The binder covers a patch of bacterial deoxyuridine 5'-triphosphate nucleotidohydrolase formed by several beta strands and their neighboring loops. This surface offers an exposed strand edge and a cluster of leucines and alanines, bordered by arginines and acidic side chains.

The target sequence is: MSHARKQDQDQHEPGHPPLQLRRLDARAVLPKRMTALAAGLDLAACLPEGDALELAVGARALVPTGWALAIAKGYEGQVRPRSGLALRHGLTVLNAPGTIDADYRGELRVLLVNLGTAPIRIEHATRVAQLVIAPVATVEVVEVEELPPNSKRGAGGFGSTGS

The starting design is a 64-residue minibinder: MSEEFIEEAKEELRAKGIKARVEEYQGDRWLMAKDRRGTQYPQPLNDKEEVRRFVRYVIRRAEE

Backbone model:
């Protein structure tokens, strides 16, 4: 009878599979949403105690988060910049949206680039990016000679809208 | 990029008291420098001239 789980751990919406995270470092900060409706989970840098990372202007870095993840089939992870850091410092995610496939099981690292005007210092627990989990359409790629017609759009790019 | 070049870059940093190691991630290699203050500096090992500029930058920053 001691196997009951906490109810808050069981309250995410139906049809939204959990994101599974495995801690790789005791100092790692768990990704969390800023608000209940936020699209992304904050990703924090995980650096050794007493260490910091400096990015020269134009430099790039792979910043560890200290977490490995498992994304449910039918979904992808997207690593996106934080708008505040981009505006104030020119810090962004070089490969945004950094796609993480559902079969990836390695550590989540953030590829940052400094497009600002001064060196940027990143310390442990600095929130450097966000992670968005999004559904991915499964498509069959089919080459065709002609596209199917659309009654409203067609191929008439020369002012052909009839309303 | 030759292993000899990479070892020379690491030795140049180490001669100034700066720790240097190579890390690999998903098949890409990175030179990681760490100065006496614990500040780490990253550099991909993809271009010799970038690595030369990186070594000079880190030495200058570490001496500041």
């Amino acid at each position: 009878m001691s196997h009951a789980r906490k109810q808050d751990q069981d309250q995410h919406e139906p049809g939204h599979p959990p994101l599974q995270l495995r801690r790789l470092d005791a100092r790692a900060v768990l990704p969390k949403r800023m608000t209940a409706l936020a699209a992304g989970l904050d990703l924090a840098a995980c650096l050794p105690e007493g260490d910091a990372l400096e990015l020269a202007v134009g430099a790039r870095a792979l910043v560890p988060t200290g977490w490995a993840l498992a994304i449910a089939k039918g979904y992808e992870g997207q690593v996106r910049p934080r708008s505040g850091l981009a505006l104030r410092h020119g810090l962004t995610v070089l490969n945004a949206p950094g796609t993480i496939d559902a079969d990836y099981r390695g550590e989540l690292r953030v590829l940052l680039v400094n497009l600002g005007t001064a060196p940027i210092r990143i310390e442990h627990a600095t929130r450097v990016a966000q992670l968005v989990i999004a559904p991915v359409a499964t498509v069959e790629v089919v080459e065709v000679e002609e596209l199917p017609p659309n009654s409203k759009r067609g191929a008439g790019g020369f002012g052909s809208t009839g309303s | 990029m030759s292993e000899e070049f990479i070892e020379e870059a690491k030795e140049e940093l180490r001669a100034k008291g700066i720790k240097a190691r190579v890390e690999e991630y998903q098949g890409d290699r990175w030179l990681m420098a760490k100065d006496r203050r614990g500040t780490q500096y990253p550099q991909p090992l993809n271009d010799k001239e970038e690595v030369r500029r990186f070594v000079r930058y880190v030495i200058r920053r570490a001496e500041e």

The binder's third strand pairs with the target backbone at Ala52 and Glu54, while its first two strands and second helix supply side chains to the surrounding surface. All structures and binding outcomes described here come from computation, not measurement. Each trial makes one substitution in the working design, the best design so far, and is compared with it.

## Trial 1: Trp30Ile

What does Trp30Ile do on the binder's second strand? It is predicted to diminish binding greatly. The tryptophan lies against target Arg60, Ala61, Leu62 and Leu111, whereas the isoleucine variant cannot be placed on the target with confidence. A compact branched side chain probably cannot cover the same surface as the broad indole ring. Trp30 stays.

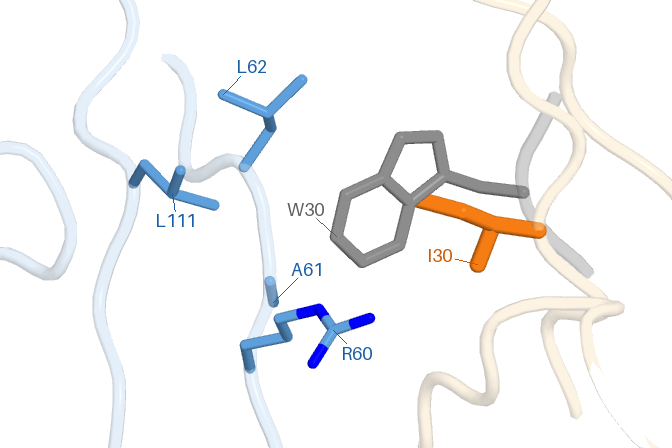
Trp30Ile beside target Arg60, Ala61, Leu62 and Leu111, with the old side chain gray, the new one orange and target residues blue. Here and below, any dashes link polar atoms that lie close in one sampled model; only those that persist from model to model count as bonds in the text.

## Trial 2: Glu50Tyr

How does Glu50Tyr fare on the binder's second helix? It is computed to be unfavorable. Glutamate forms a salt bridge with target Arg60, but tyrosine finds no lasting partner, and binder Gln40 also loses its contact with target Leu53. Removing the negative charge opposite the arginine is the likely cost.

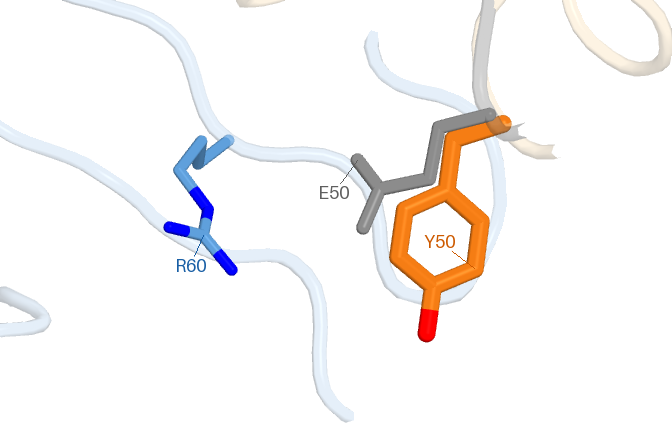
Glu50Tyr with target Arg60.

## Trial 3: Arg61Lys

What follows from Arg61Lys, further along that helix? The variant is expected to be a weaker binder. The arginine makes a salt bridge with target Glu54, and with lysine no reliable binding arrangement emerges. Since both are positive, arginine's reach or its flat, hydrogen-bonding guanidinium group may matter beyond charge.

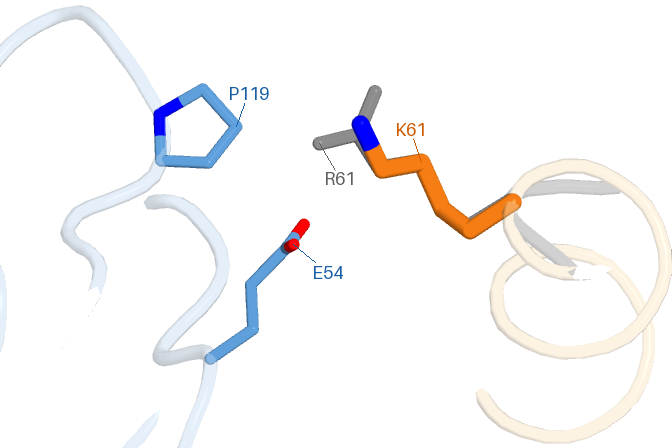
Arg61Lys with target Glu54 and Pro119.

## Trial 4: Arg61His

And what about Arg61His? This substitution is expected to reduce affinity sharply. Again the model cannot settle on a trustworthy complex, so the new contacts are unknown. Shorter and mostly neutral, histidine is plausibly even less able than lysine to replace the salt bridge to target Glu54.

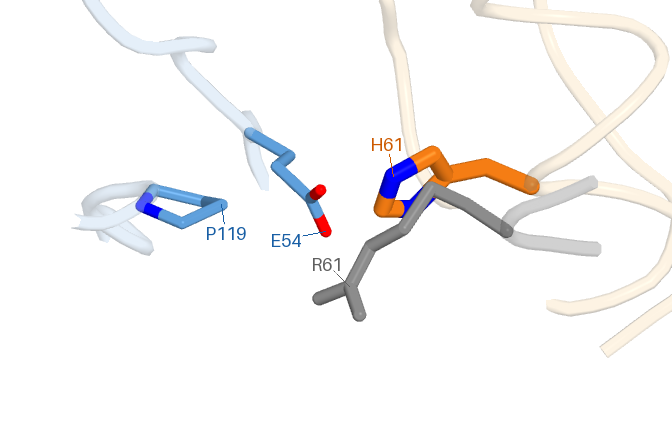
Arg61His with target Glu54 and Pro119.

## Trial 5: Pro42Thr

What does Pro42Thr do on the binder's third strand? It is predicted to boost binding substantially. Proline rests against target Leu53 and Ala61, while threonine hydrogen bonds to the backbone of target Arg60 and Leu62. Threonine brings both a hydroxyl and a backbone NH that proline lacks, which probably suits this stretch of exposed main chain.

Elsewhere, binder Tyr25 trades a hydrogen bond to target Tyr104 for one to the backbone of target Arg109. Pro42Thr enters the working design.

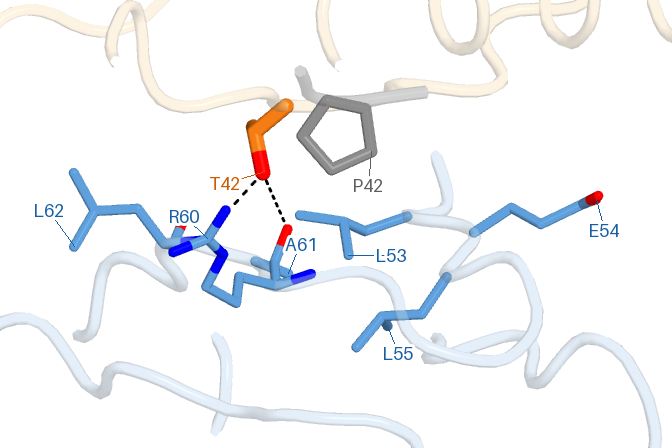
Pro42Thr among target Leu53, Glu54, Leu55, Arg60, Ala61 and Leu62.

## Trial 6: Gln40His

How does the same strand respond to Gln40His? The change is expected to enhance affinity. Histidine keeps glutamine's hydrogen bond to target Asp51 and its backbone pairing with Ala52 and Glu54, and also nestles against target Asp51, Ala52 and Leu53. That closer fit seems to outweigh the loss of binder Thr42's hydrogen bond to the target Arg60 backbone. The working design now carries Pro42Thr+Gln40His.

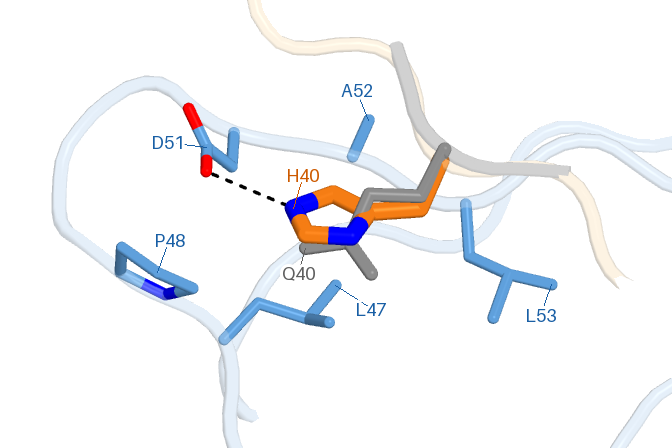
Gln40His among target Leu47, Pro48, Asp51, Ala52 and Leu53.

## Trial 7: Gly38Ile

What happens with Gly38Ile, earlier in the third strand? It is computed to be unfavorable. The backbone hydrogen bond to target Ala52 survives, isoleucine adds contact with target Asp51, and binder Thr42 regains its bond to target Arg60. These contacts do not explain the decline, though a greasy group beside a carboxylate, or the loss of glycine's flexibility, could be costly. Gly38 stays.

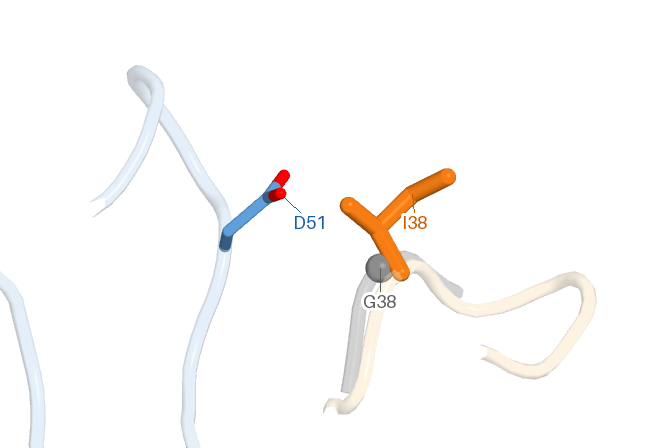
Gly38Ile with target Asp51.

## Trial 8: Tyr25Phe

What is the effect of Tyr25Phe on the binder's first strand? Predicted binding is essentially unchanged. Phenylalanine still lies against target Leu62 and Arg109 but lacks tyrosine's hydrogen bond to the Arg109 backbone. The ring therefore appears to matter more than the hydroxyl. The working design keeps tyrosine.

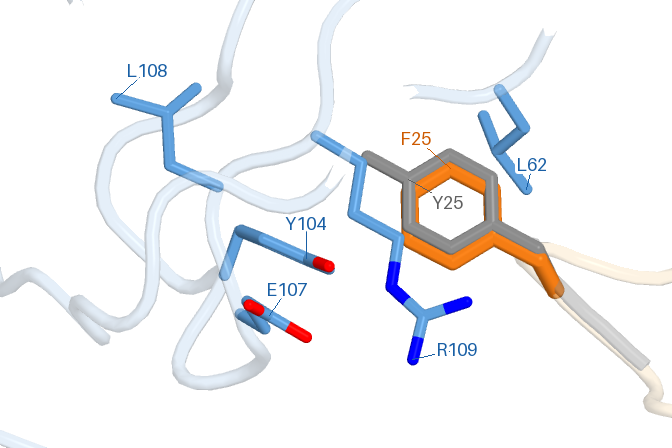
Tyr25Phe among target Leu62, Tyr104, Glu107, Leu108 and Arg109.

## Trial 9: Lys34Arg

How does Lys34Arg fare on the second strand? It is computed to be neutral and is not carried forward. Both side chains form a salt bridge with target Asp51, suggesting that this loop aspartate accepts either kind of positive partner.

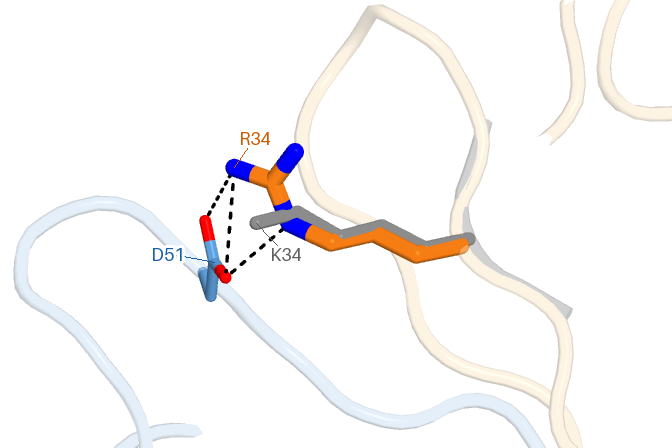
Lys34Arg with target Asp51.

## Trial 10: Glu50Asp

What does Glu50Asp do on the second helix? Expected affinity holds steady, and glutamate stays. Although shorter, aspartate still makes the salt bridge with target Arg60. Together with the tyrosine trial, this points to charge as the useful feature here, with some latitude in length.

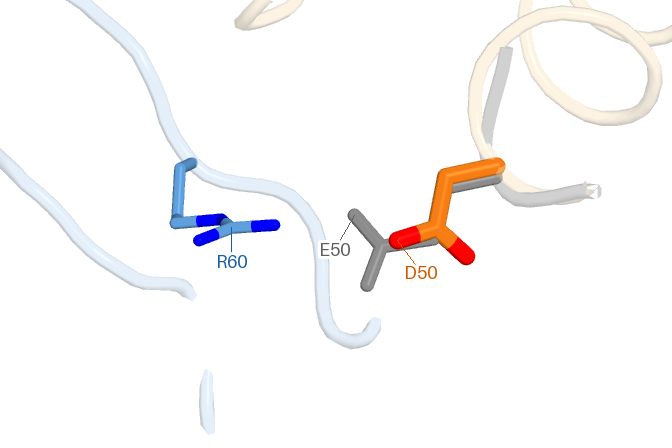
Glu50Asp with target Arg60.

## Trial 11: Gln26Leu

What comes of Gln26Leu, in the loop after the binder's first strand? The variant is predicted to bind about as well as the working design and is not adopted. Leucine leans on target Tyr104 just as glutamine does, so the contact apparently has no need of a polar amide.

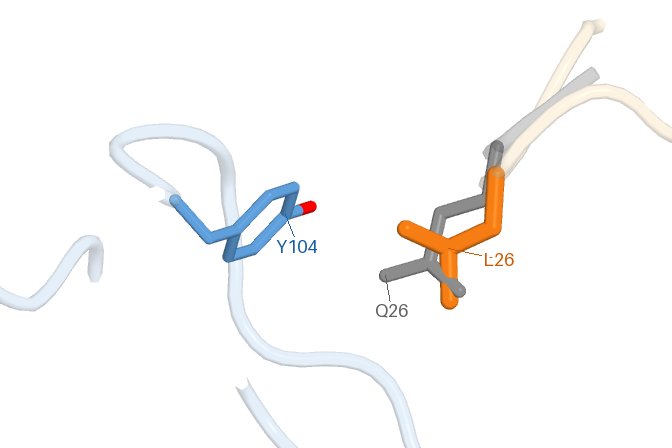
Gln26Leu with target Tyr104.

## Trial 12: Thr39Tyr

How does the third strand take Thr39Tyr? The substitution is predicted to diminish binding. Tyrosine retains a hydrogen bond to target Arg121 and adds packing against that residue and target Ala52. However, binder Arg61 now lies close to target Arg121, and repulsion between these positive charges may outweigh the extra contact.

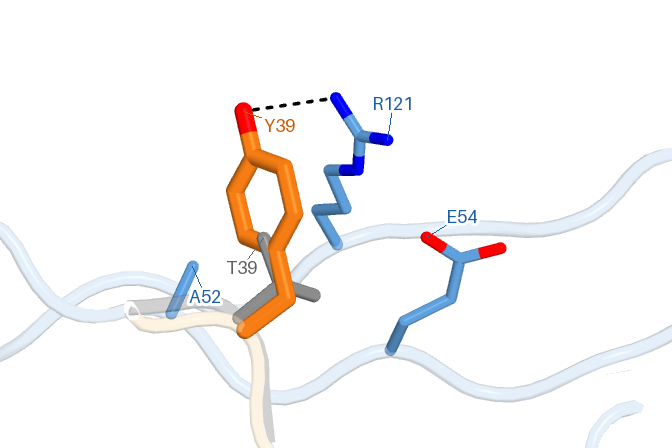
Thr39Tyr with target Ala52, Glu54 and Arg121.

## Trial 13: Thr39Ser

What about Thr39Ser at the same position? This variant is also expected to be a weaker binder. The hydrogen bond to target Arg121 persists, so the contacts offer no explanation. Both serine and tyrosine lack threonine's beta branching, which may help hold the strand in shape. Thr39 stays.

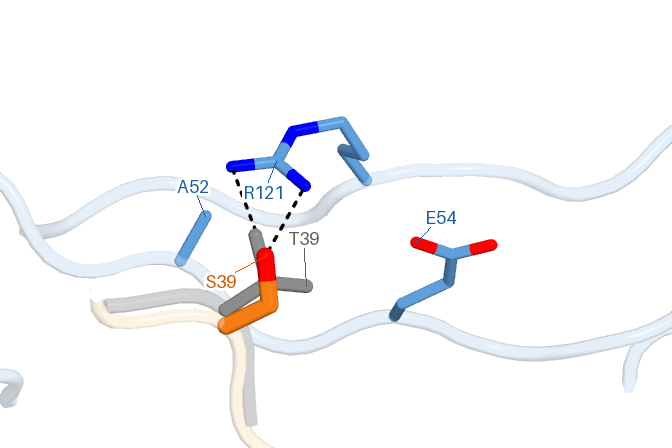
Thr39Ser with target Ala52, Glu54 and Arg121.

## Trial 14: Tyr57Leu

What does Tyr57Leu do on the binder's second helix? It is expected to reduce affinity. Tyrosine hydrogen bonds to target Glu54 and sits against target Ala56, whereas leucine only grazes Ala56. Its shorter reach and lack of a hydrogen-bond donor probably both contribute.

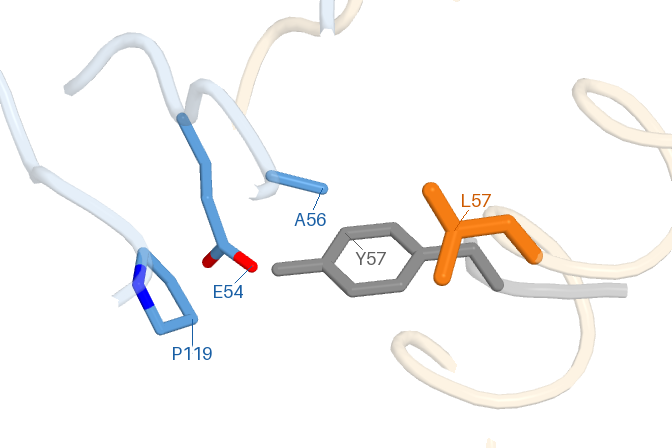
Tyr57Leu with target Glu54, Ala56 and Pro119.

## Trial 15: Arg37Ser

How does Arg37Ser fare in the loop before the third strand? Computed binding stays at a similar level, and arginine is retained. Either residue merely brushes target Gly50, so this side chain seems to contribute little to the interface.

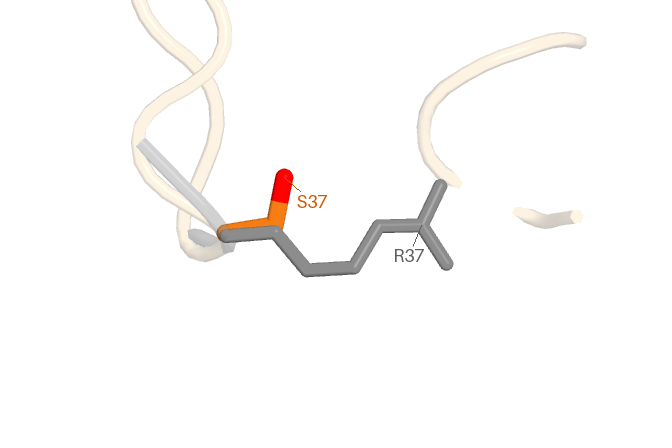
Arg37Ser, with no target residue near enough to be drawn.

## Trial 16: Tyr57His

What happens with Tyr57His, which puts a different ring on the second helix? It is computed to be unfavorable. Histidine makes only glancing contact with target Glu54 and Ala56, although binder Thr42 recovers its hydrogen bond to the target Arg60 backbone. The smaller ring presumably cannot deliver a donor as far out as tyrosine does.

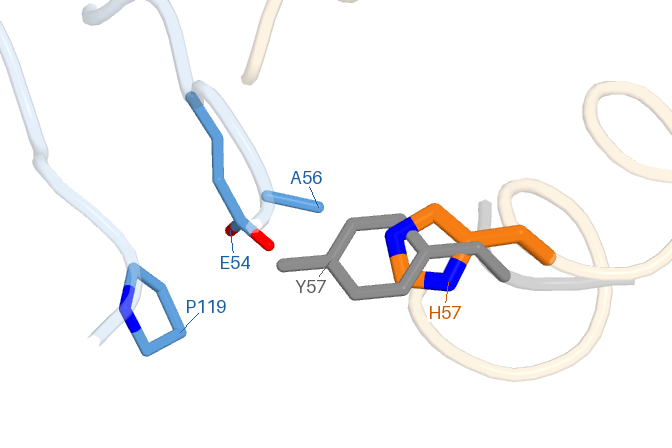
Tyr57His with target Glu54, Ala56 and Pro119.

## Trial 17: Tyr57Ile

And how does Tyr57Ile compare with the working design? It is predicted to diminish binding. Isoleucine maintains no contact with target Glu54, Ala56 or any other target residue, and the return of binder Thr42's bond to target Arg60 does not compensate. Like leucine and histidine, it seems too short for this site. Tyr57 stays.

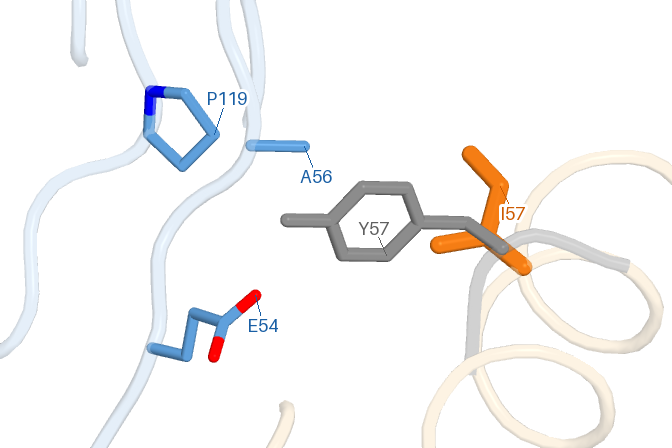
Tyr57Ile with target Glu54, Ala56 and Pro119.

## Trial 18: Pro44Ala

What is the effect of Pro44Ala, late in the third strand? Expected affinity is little changed, so proline remains. Alanine gives up most of proline's contact with target Arg60, while binder Asn46 gains a hydrogen bond to that arginine. The two effects may roughly cancel.

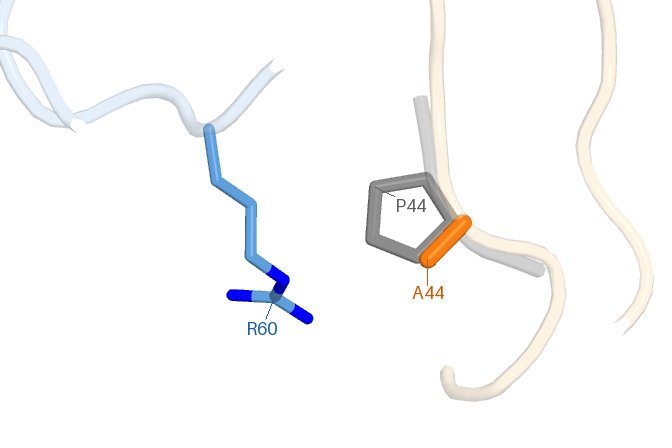
Pro44Ala with target Arg60.

## Trial 19: Gln26Met

What does Gln26Met do in the loop after the first strand? It is computed to be neutral, and glutamine stays. Methionine rests on target Tyr104, as glutamine and leucine do, suggesting that this ring accepts various medium-sized neighbors.

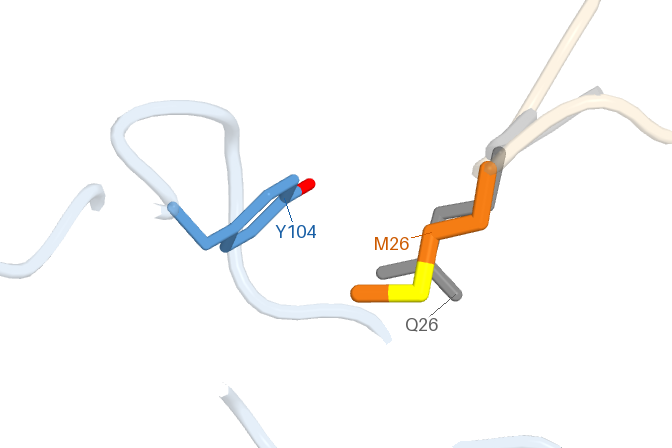
Gln26Met with target Tyr104.

## The design and its target

The best design overall carries Pro42Thr+Gln40His. It is expected to be a much stronger binder than the starting design, and its interface is predicted with confidence.

Its sequence is: MSEEFIEEAKEELRAKGIKARVEEYQGDRWLMAKDRRGTHYTQPLNDKEEVRRFVRYVIRRAEE

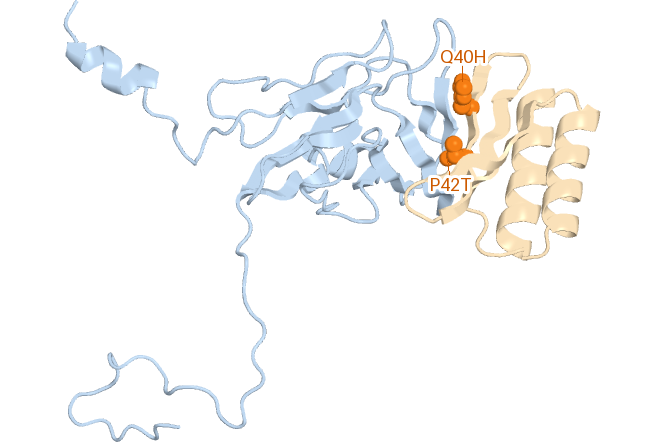
The whole final complex, with the target pale blue, the binder pale orange and the Pro42Thr+Gln40His side chains as orange spheres.

The predictions favor a binder whose third strand pairs with the target backbone at Ala52 and Glu54. On that strand, they favor threonine at position 42, hydrogen bonding to the target Leu62 backbone, and histidine at 40, combining a hydrogen bond to target Asp51 with close packing. Binder Gly38 and Thr39 are best kept, since larger residues there add contacts yet lower predicted binding, and serine is no substitute for the threonine.

Around this strand, the predictions favor aromatic side chains on the binder: broad Trp30 over target Ala61, Leu62 and Leu111, tyrosine or phenylalanine at 25 against target Leu62 and Arg109, and Tyr57 reaching target Glu54 and Ala56. They also favor complementary charges, with either acid at binder position 50 facing target Arg60, lysine or arginine at 34 facing target Asp51, and specifically arginine at 61 facing target Glu54.

Binder positions 26, 37 and 44 tolerate the substitutions tried. The changes to avoid, by these predictions, are shrinking binder Trp30 or Tyr57, removing the charge at 50, replacing Arg61, or bringing that arginine close to target Arg121.